# Side-chain replacements in an antibody Fv against a Neorhizobium GAF domain-containing protein

The target is a GAF domain-containing protein from Neorhizobium: MMDKRLIERELLLSALDEDAVLSAAENLLEKTGADVNEVLAFACRLAEDGFLEFYKYADDQAPVVIGPEEILTEIRDEPYGVFLQQTDATAGRLAILSQDGDGPVSA

The starting Fv, numbered sequentially along its heavy (H:) and light (L:) chains, is: VH: QVQLQESGPGLVKPSQTLSLTCTVSGYSPLGRLDINWIRQHPGKGLEWIGYIDYDGNTNYNPSLKSRVTISRDTSKNQFSLKLSSVTAADTAVYYCARMRERKAYWGQGTLVTVSS VL: DVVMTQSPLSLPVTLGQPASISCRSSQSLVRSSGRRFLEWFQQRPGQSPRLLIYGGSSRASGVPDRFSGSGSGTDFTLKISRVEAEDVGVYYCYQSKEYPYTFGQGTKLEIK

Here is the predicted structure of the unmutated complex.
């Protein structure tokens, strides 16, 4: 069973850092054992709820926001070419997850 | 947007402890601050000293492990490098760096000379 | 330790011509997923290092497309398709797969 609180926090932190979403999922697999496809699906639900979003570059042009329904196809074409980014809601959601003095997430 | 700056004494006597501070700005109090310390001897290449992750876990280069301590003050976004029992061989430019896969931020570096 | 060996260590290049730098690691820098833990940094004279390429082949933000990275396993290459004056400096490969993290010796690129 996926530790949803930890996974959500790490995905939102990855959105602050603009990590590749597949890299974030692979890091979470290594750290927690969470299945990569389940983590990607969770990232898609966070995007649907407005807590993060996805983007890509087309031939070094300006970044293009892409929807959750597109990311698996885009990852198939370029595995590390789909990036996370924050929305106006990301920081507030992170603050909620950090309330009551949660320490650093253990490795 | 994230900026790093090293500070500390430029001259340290042999056998003393070299002590440097890395101050991080561009404020991301919710973000992950994983800090590397890296040095560069005069006219030479880069040597990784060690790392502290945002959970506070450290890893040190085995060549320096007995003499190095990396720590952080989470309340101030400040990170500390201490290297004990220095010799002239420790003369170098010292960098702190946040290296995250597709992004890297390096301080400007600070020269530390170990001399009598 | 993972040893990173660069070749050549000195690279004089005529302006406008291509340049190529090799980096070999003593261990594979690729995990089973295919993810590569190899970065290239550029250090211009008097400056801090700057990330050019991550994951073996992906350009960092703001890096011109004349820079490209390739390779897998233990052998990686940085190429500059047309060297410009601003490309003068030292280039380092770097691995972050195994502690201690390690750099290559550096390749000094100069304009002839």
């Amino acid at each position: 069973m996926m530790d949803k609180r930890l996974i959500e926090r790490e995905l939102l932190l990855s959105a602050l850092d603009e990590d590749a979403v597949l890299s974030a999922a692979e890091n979470l697999l290594e750290k927690t054992g969470a299945d990569v496809n389940e983590v990607l699906a969770f990232a898609c639900r966070l995007a649907e709820d407005g807590f993060l979003e996805f983007y890509k570059y087309a031939d070094d042009q300006a970044p293009v926001v892409i929807g959750p329904e597109e990311i698996l196809t885009e990852i198939r074409d370029e595995p590390y070419g789909v990036f996370l980014q924050q929305t106006d809601a990301t920081a507030g959601r992170l603050a909620i997850l950090s309330q009551d003095g949660d320490g650093p997430v253990s490795a | 947007q994230v900026q790093l700056q090293e500070s500390g004494p430029g001259l340290v006597k042999p056998s003393q402890t070299l002590s440097l501070t890395c101050t991080v700005s561009g404020y991301s109090p919710l973000g992950r601050l994983d800090i590397n310390w890296i040095r560069q001897h005069p006219g030479k290449g880069l040597e990784w000293i060690g790392y502290i992750d945002y959970d506070g876990n450290t890893n040190y280069n085995p060549s320096l492990k007995s003499r190095v301590t990396i720590s952080r003050d989470t309340s101030k976004n400040q990170f500390s490098l201490k290297l004990s029992s220095v010799t002239a061989a420790d003369t170098a430019v010292y960098y702190c760096a946040r290296m995250r896969e597709r992004k890297a931020y390096w301080g400007q570096g600070t020269l530390v000379t170990v001399s009598s | 330790d993972v040893v990173m060996t660069q070749s050549p260590l000195s690279l004089p290049v005529t302006l406008g011509q291509p340049a190529s730098i090799s980096c070999r690691s003593s261990q594979s820098l690729v995990r089973s997923s295919g993810r590569r833990f190899l970065e290239w940094f550029q250090q211009r004279p008097g400056q801090s290092p700057r990330l050019l390429i991550y994951g073996g082949s992906s350009r960092a933000s703001g890096v011109p497309d004349r820079f490209s990275g390739s390779g897998s396993g233990t052998d990686f290459t940085l190429k500059i398709s047309r060297v410009e004056a601003e490309d003068v400096g030292v280039y380092y490969c770097y691995q972050s797969k195994e502690y201690p993290y390690t750099f290559g010796q550096g390749t000094k690129l100069e304009i002839k």

All structures and binding outcomes here are computed predictions, and none comes from an experiment.

## Trial 1: H:P29I, H:L30G and H:K103Y

In CDR-H1, H:P29 makes no steady contact, while H:L30 rests on the target's helical A91 and L94 (target residues carry no prefix). H:K103 in CDR-H3 forms a salt bridge with E18. With these replacements, predicted binding is much weaker than at the start. Neither H:I29 nor H:G30 engages the target, and H:Y103 only grazes E18, Y55 and Y57. H:R102 gains packing on Y57 but loses its hydrogen bond to the E18 backbone. Giving up both hydrophobic packing and a charge pair probably explains the drop.

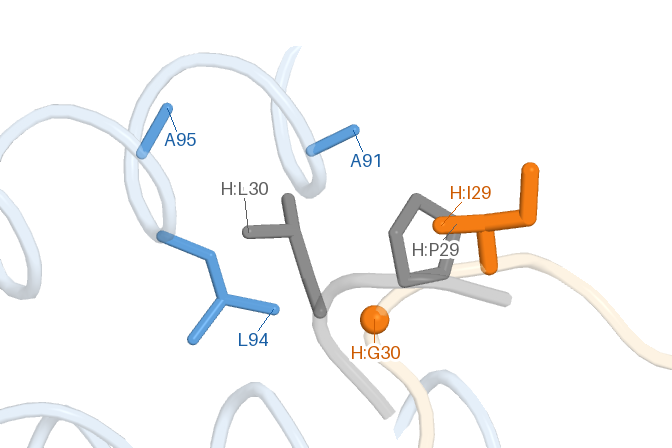
H:L30G and H:P29I near A91, L94 and A95, with old side chains gray, new ones orange and target residues blue. Only one of the repeated predictions is pictured each time, with dashes for its possible hydrogen bonds; a bond that most other predictions lack is treated as absent in the text.

## Trial 2: H:Y54G and H:R100D

H:Y54 in CDR-H2 hydrogen-bonds to E10, and H:R100 in CDR-H3 pairs with D17 and D19. The variant scores far below the starting design and has no reliable placement on the target. An aspartate facing those carboxylates would plausibly be repelled, though the glycine may contribute too.

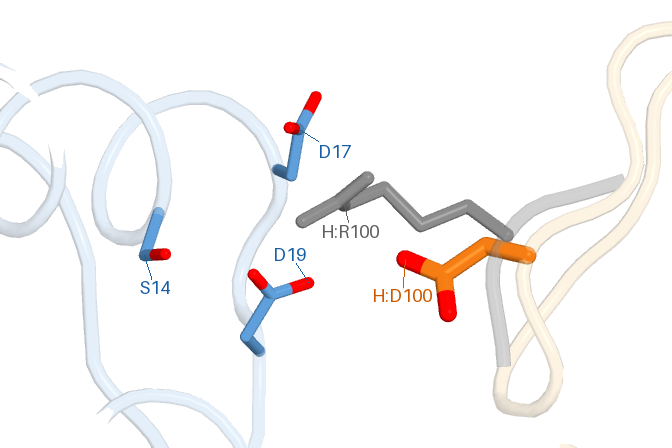
H:R100D, overlaid on the earlier design's pose, beside S14, D17 and D19.

## Trial 3: H:Y54W, H:D55R and L:Y54W

H:Y54 bonds to E10, its neighbor H:D55 forms a salt bridge with K31, and the framework residue L:Y54 brushes Y80 and F83. This combination greatly underperforms the start in silico. Its pose is too uncertain to read, but an arginine facing lysine and the added bulk of the tryptophans are both possible causes.

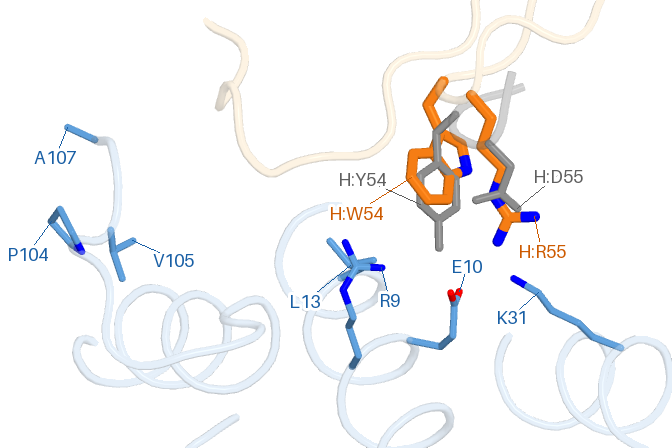
H:Y54W and H:D55R with target residues including R9, E10, L13 and K31.

## Trial 4: H:L30F, H:D55V and L:R35I

H:L30 lies against A91 and L94, and H:D55 pairs with K31. L:R35 in CDR-L1 packs against S23 and Y80, bridges to E26 and hydrogen-bonds to N27. The result is a far poorer predicted binder than the start. H:F30 still reaches the helix at L94 and A95, but H:V55 loses contact and L:I35 merely leans on E26. The likely cost is the polar bonding that these aliphatic side chains cannot supply.

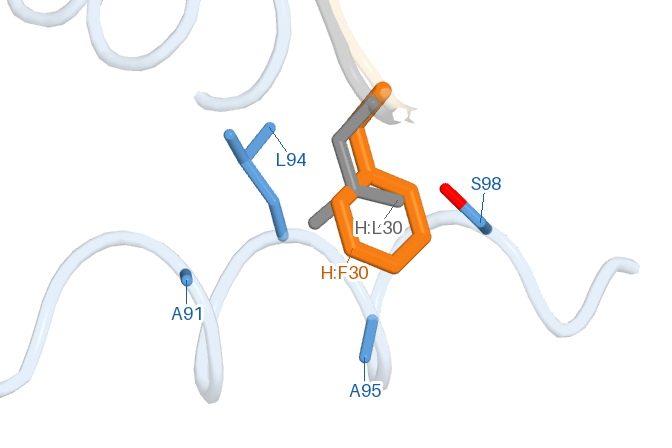
H:L30F beside A91, L94, A95 and S98.

## Trial 5: H:G31K, H:N57H and L:S33N

H:G31 lightly touches L13 and L16, H:N57 has no steady partner, and L:S33 skims E26 and Y80. Predicted binding is far weaker than for the starting design, and no dependable complex emerges. A lysine may fit badly where glycine sits next to leucines, but this trial does not isolate it.

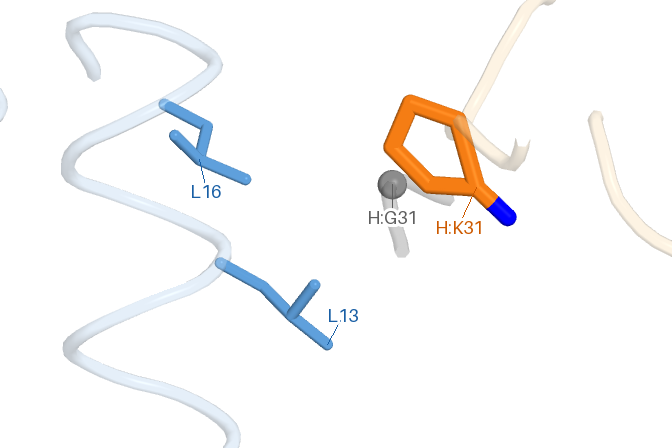
H:G31K next to L13 and L16.

## Trial 6: H:S28G, H:R100H and H:R102T

H:S28 just reaches L16, and H:R100 pairs with D17 and D19. H:R102 hydrogen-bonds to Y55 and the E18 backbone while lying against F83. The variant falls far below the start in silico, with no trustworthy pose. Threonine is probably too short to span the partners of H:R102, although the other replacements may share the blame.

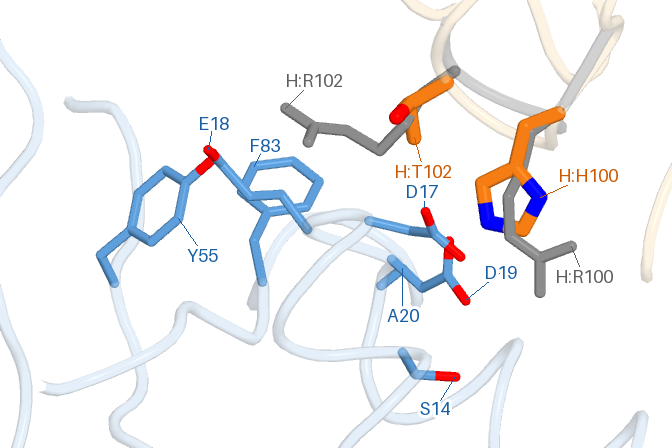
H:R102T and H:R100H, overlaid on the earlier pose, near D17, E18, D19, Y55 and F83.

## Trial 7: H:L30T, H:K103L and L:S33R

H:L30 covers A91 and L94, H:K103 bridges to E18, and L:S33 is in marginal contact with E26 and Y80. This design underperforms the start in silico. H:T30 now only grazes L13 and L16, and H:L103 scarcely meets D17. L:R33 gains packing against E26 and V36, apparently too little to offset the lost helix contact and salt bridge.

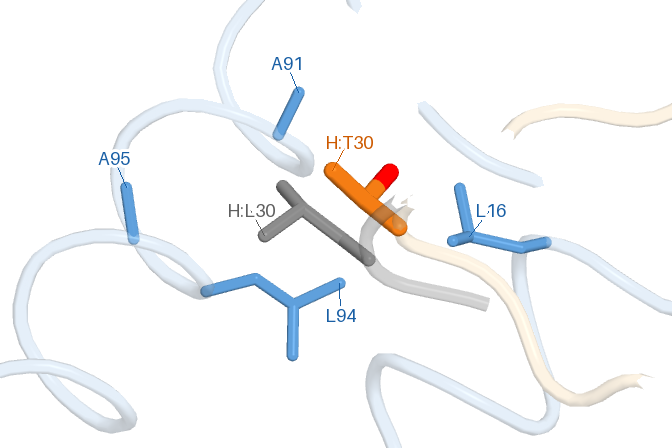
H:L30T with L16, A91, L94 and A95.

## Trial 8: H:Y54D, H:R100P and L:S33N

H:Y54 hydrogen-bonds to E10, H:R100 holds salt bridges to D17 and D19, and L:S33 brushes E26 and Y80. Predicted binding is stronger, and these replacements are carried forward as the best design so far.

L:N33 packs against E26 and hydrogen-bonds to it, H:P100 rests on D17, and H:D54 has no steady partner. Elsewhere, H:R32 gains a bond to the E10 backbone and H:L30 loses A91. The new hydrogen bonds may help, and proline may stiffen CDR-H3 in a useful shape, but their effects cannot be separated. Since L:S33N also appears in trial 5, that loss more likely comes from the heavy chain.

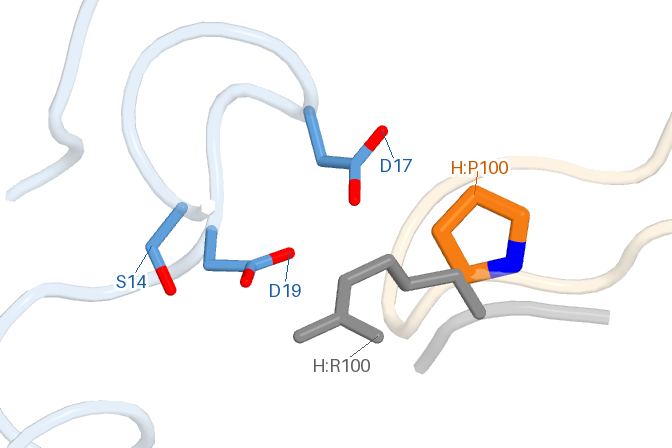
H:R100P beside S14, D17 and D19.

## Trial 9: H:R98N, H:E101N and H:R102H

In CDR-H3, H:R98 pairs with D17, and H:E101 bonds to S23 and the A20 backbone despite the nearby negative charge of D19. H:R102 contacts E18, D19, Y55 and F83. The variant scores far below the best design so far and cannot be placed with confidence. Shorter, largely neutral side chains probably fail to sustain the network around this acidic stretch.

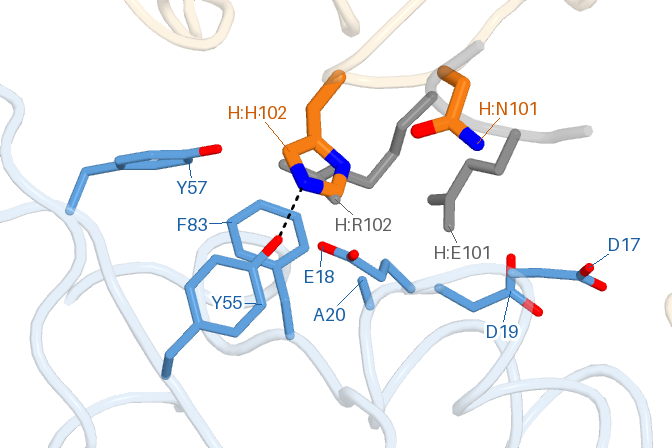
H:R102H and H:E101N with D17 through A20, Y55, Y57 and F83.

## Trial 10: H:P100E, H:R102L and L:Y54L

H:P100 sits on D17, H:R102 spans E18, D19, Y55 and F83, and L:Y54 grazes F83. Replacing them gives a much poorer predicted binder, whose pose is unresolved. Glutamate may be repelled by D17 and D19, as suspected for aspartate in trial 2, and a leucine side chain cannot donate arginine's hydrogen bonds.

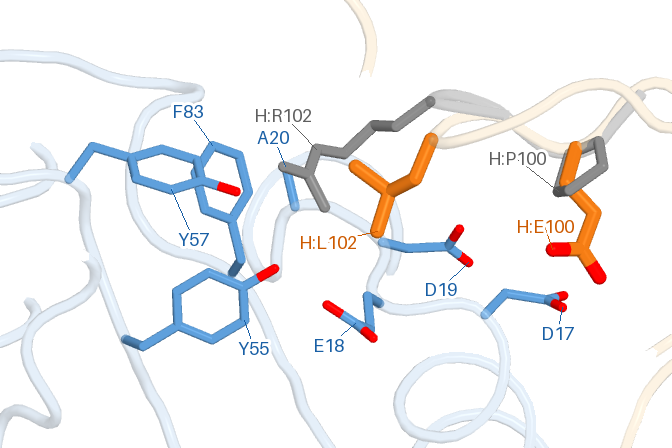
H:R102L and H:P100E, overlaid on the earlier pose, near D17, E18, D19, Y55 and F83.

## Trial 11: H:R98N and L:R35L

H:R98 forms a salt bridge with D17, while L:R35 forms one with E26 and also contacts S23, N27 and Y80. The pair underperforms the best design so far by a wide margin in silico. There is no reliable complex to inspect, but removing positive charge and reach at separate parts of an acidic surface is a reasonable explanation.

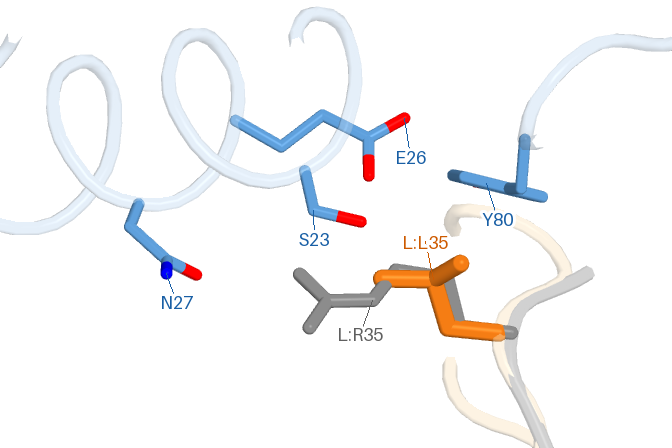
L:R35L, overlaid on the earlier pose, with S23, E26, N27 and Y80.

## Trial 12: H:L30V and L:N33Y

At this point H:L30 lies on L94 and A95, and L:N33 packs against and bonds to E26. The variant outperforms the trial 8 design in silico and becomes the best design so far.

H:V30 touches A91 as well as L94 and A95. L:Y33 spreads across E26 and L29, and its backbone hydrogen-bonds to Y80. H:R32 gives up its bond to the E10 backbone, and H:K103 stops packing against E18 but keeps the salt bridge. Broader packing on the helices is the likely gain, though either replacement could account for most of it.

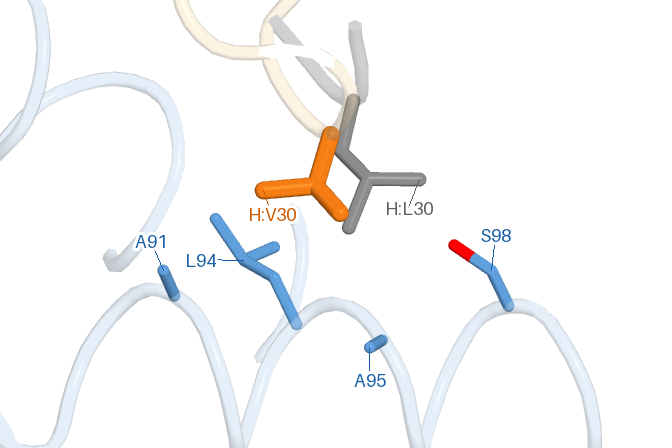
H:L30V beside A91, L94, A95 and S98.

## Trial 13: H:D54E and L:R35W

H:D54 now forms a salt bridge with R9. L:R35 packs against S23 and Y80, hydrogen-bonds to N27, and bonds through its backbone to Y80. Predicted binding is about the same, and neither replacement is kept. H:E54 loses R9 and sits near the like-charged E10, while H:K103 regains packing on E18. L:W35 loses N27 but preserves the S23 and Y80 contacts, which suggests that a large side chain matters more here than charge.

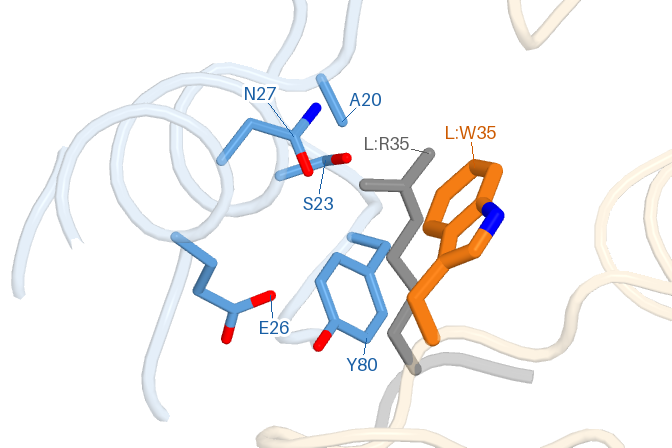
L:R35W with A20, S23, E26, N27 and Y80.

## Trial 14: L:Y33V and L:R35N

L:Y33 covers E26 and L29, L:R35 contacts S23, N27 and Y80, and both bond to Y80 through their backbones. This variant scores below the best design so far. L:V33 retains only E26, L:N35 hardly reaches S23 and Y80, and H:E101 loses its bond to A20. The smaller side chains seem to leave CDR-L1 underpacked.

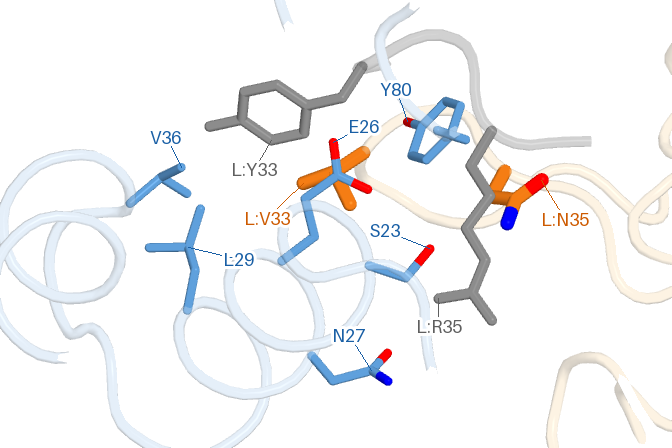
L:R35N and L:Y33V near S23, E26, N27, L29 and Y80.

## Trial 15: H:P100R, L:Y33F and L:Y54H

H:P100 rests on D17, L:Y33 contacts E26, L29 and Y80, and L:Y54 lightly touches F83. Predicted binding is much weaker than for the best design so far. Yet H:R100 recovers its salt bridges to D17 and D19, and L:F33 keeps the tyrosine's contacts. L:H54 leaves the target and H:D54 loses R9, but these changes hardly explain so large a drop. An effect of proline on loop shape would fit trial 8, though it remains unproven.

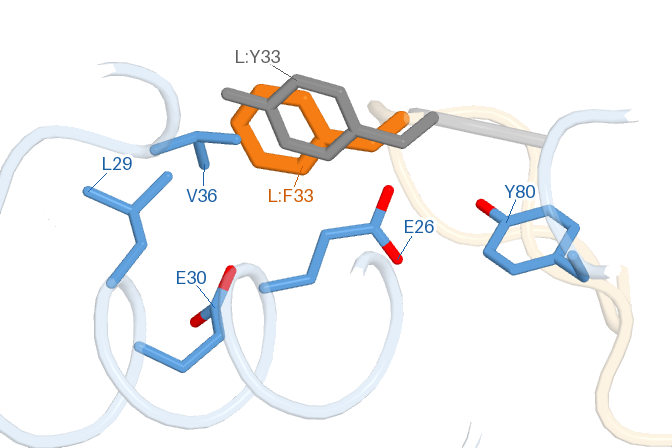
L:Y33F with E26, L29, E30, V36 and Y80.

## Trial 16: H:R32L and H:K103Q

H:R32 in CDR-H1 pairs with E10 and lies against L13, while H:K103 pairs with E18. The variant is a far poorer predicted binder than the best design so far, and its position on the target is uncertain. Neither neutral side chain can form a salt bridge, which probably accounts for the loss.

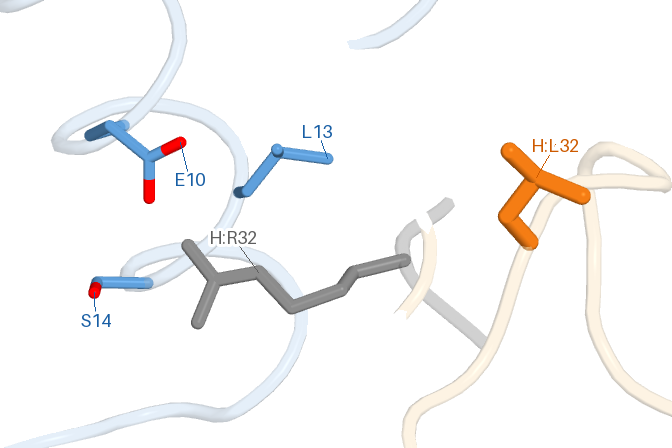
H:R32L, overlaid on the earlier pose, beside E10, L13 and S14.

## The final design: H:L30V, H:Y54D, H:R100P and L:S33Y

The overall best is the trial 12 design, which scores far above the start and has a confidently predicted interface.

Its sequence is: VH: QVQLQESGPGLVKPSQTLSLTCTVSGYSPVGRLDINWIRQHPGKGLEWIGYIDDDGNTNYNPSLKSRVTISRDTSKNQFSLKLSSVTAADTAVYYCARMPERKAYWGQGTLVTVSS VL: DVVMTQSPLSLPVTLGQPASISCRSSQSLVRSYGRRFLEWFQQRPGQSPRLLIYGGSSRASGVPDRFSGSGSGTDFTLKISRVEAEDVGVYYCYQSKEYPYTFGQGTKLEIK

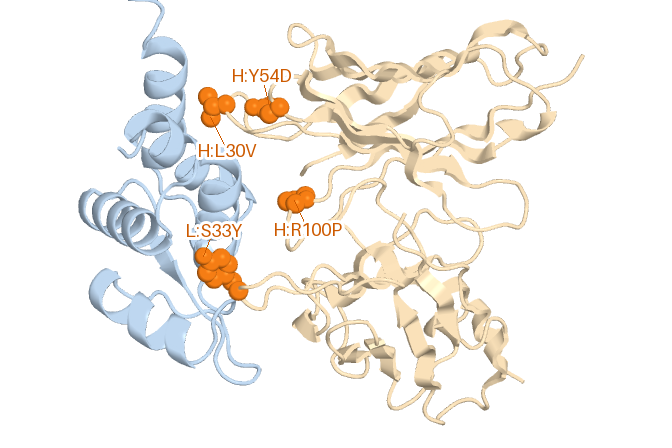
The final complex, with the target pale blue, the binder pale orange and side chains that differ from the start as orange spheres.

## What this target wants from a binder

The predictions favor long, positively charged side chains facing the target's acidic residues: H:R32 at E10, H:R98 at D17, H:K103 at E18 and the untested L:R31 at E30. H:R102 links the E18 backbone and D19 to Y55 and F83, while H:E101 bonds to A20 and S23. More positive charge is not always favored, since the best design has proline at H:100 against D17 and aspartate at H:54 opposite R9.

Around that network, the predictions favor a compact hydrophobic residue at H:30 on A91, L94 and A95, and tyrosine at L:33 across E26 and L29. L:35 appears to need enough reach to cover S23 and Y80, as arginine and tryptophan do.

The changes to avoid are acids at H:100, neutral replacements for H:R32, H:R98, H:R102 or H:K103, glycine or threonine at H:30, shorter side chains at L:35, and possibly lysine at H:31 or the loss of H:D55. Every trial combines replacements, so each of these preferences is an inference from predicted binding.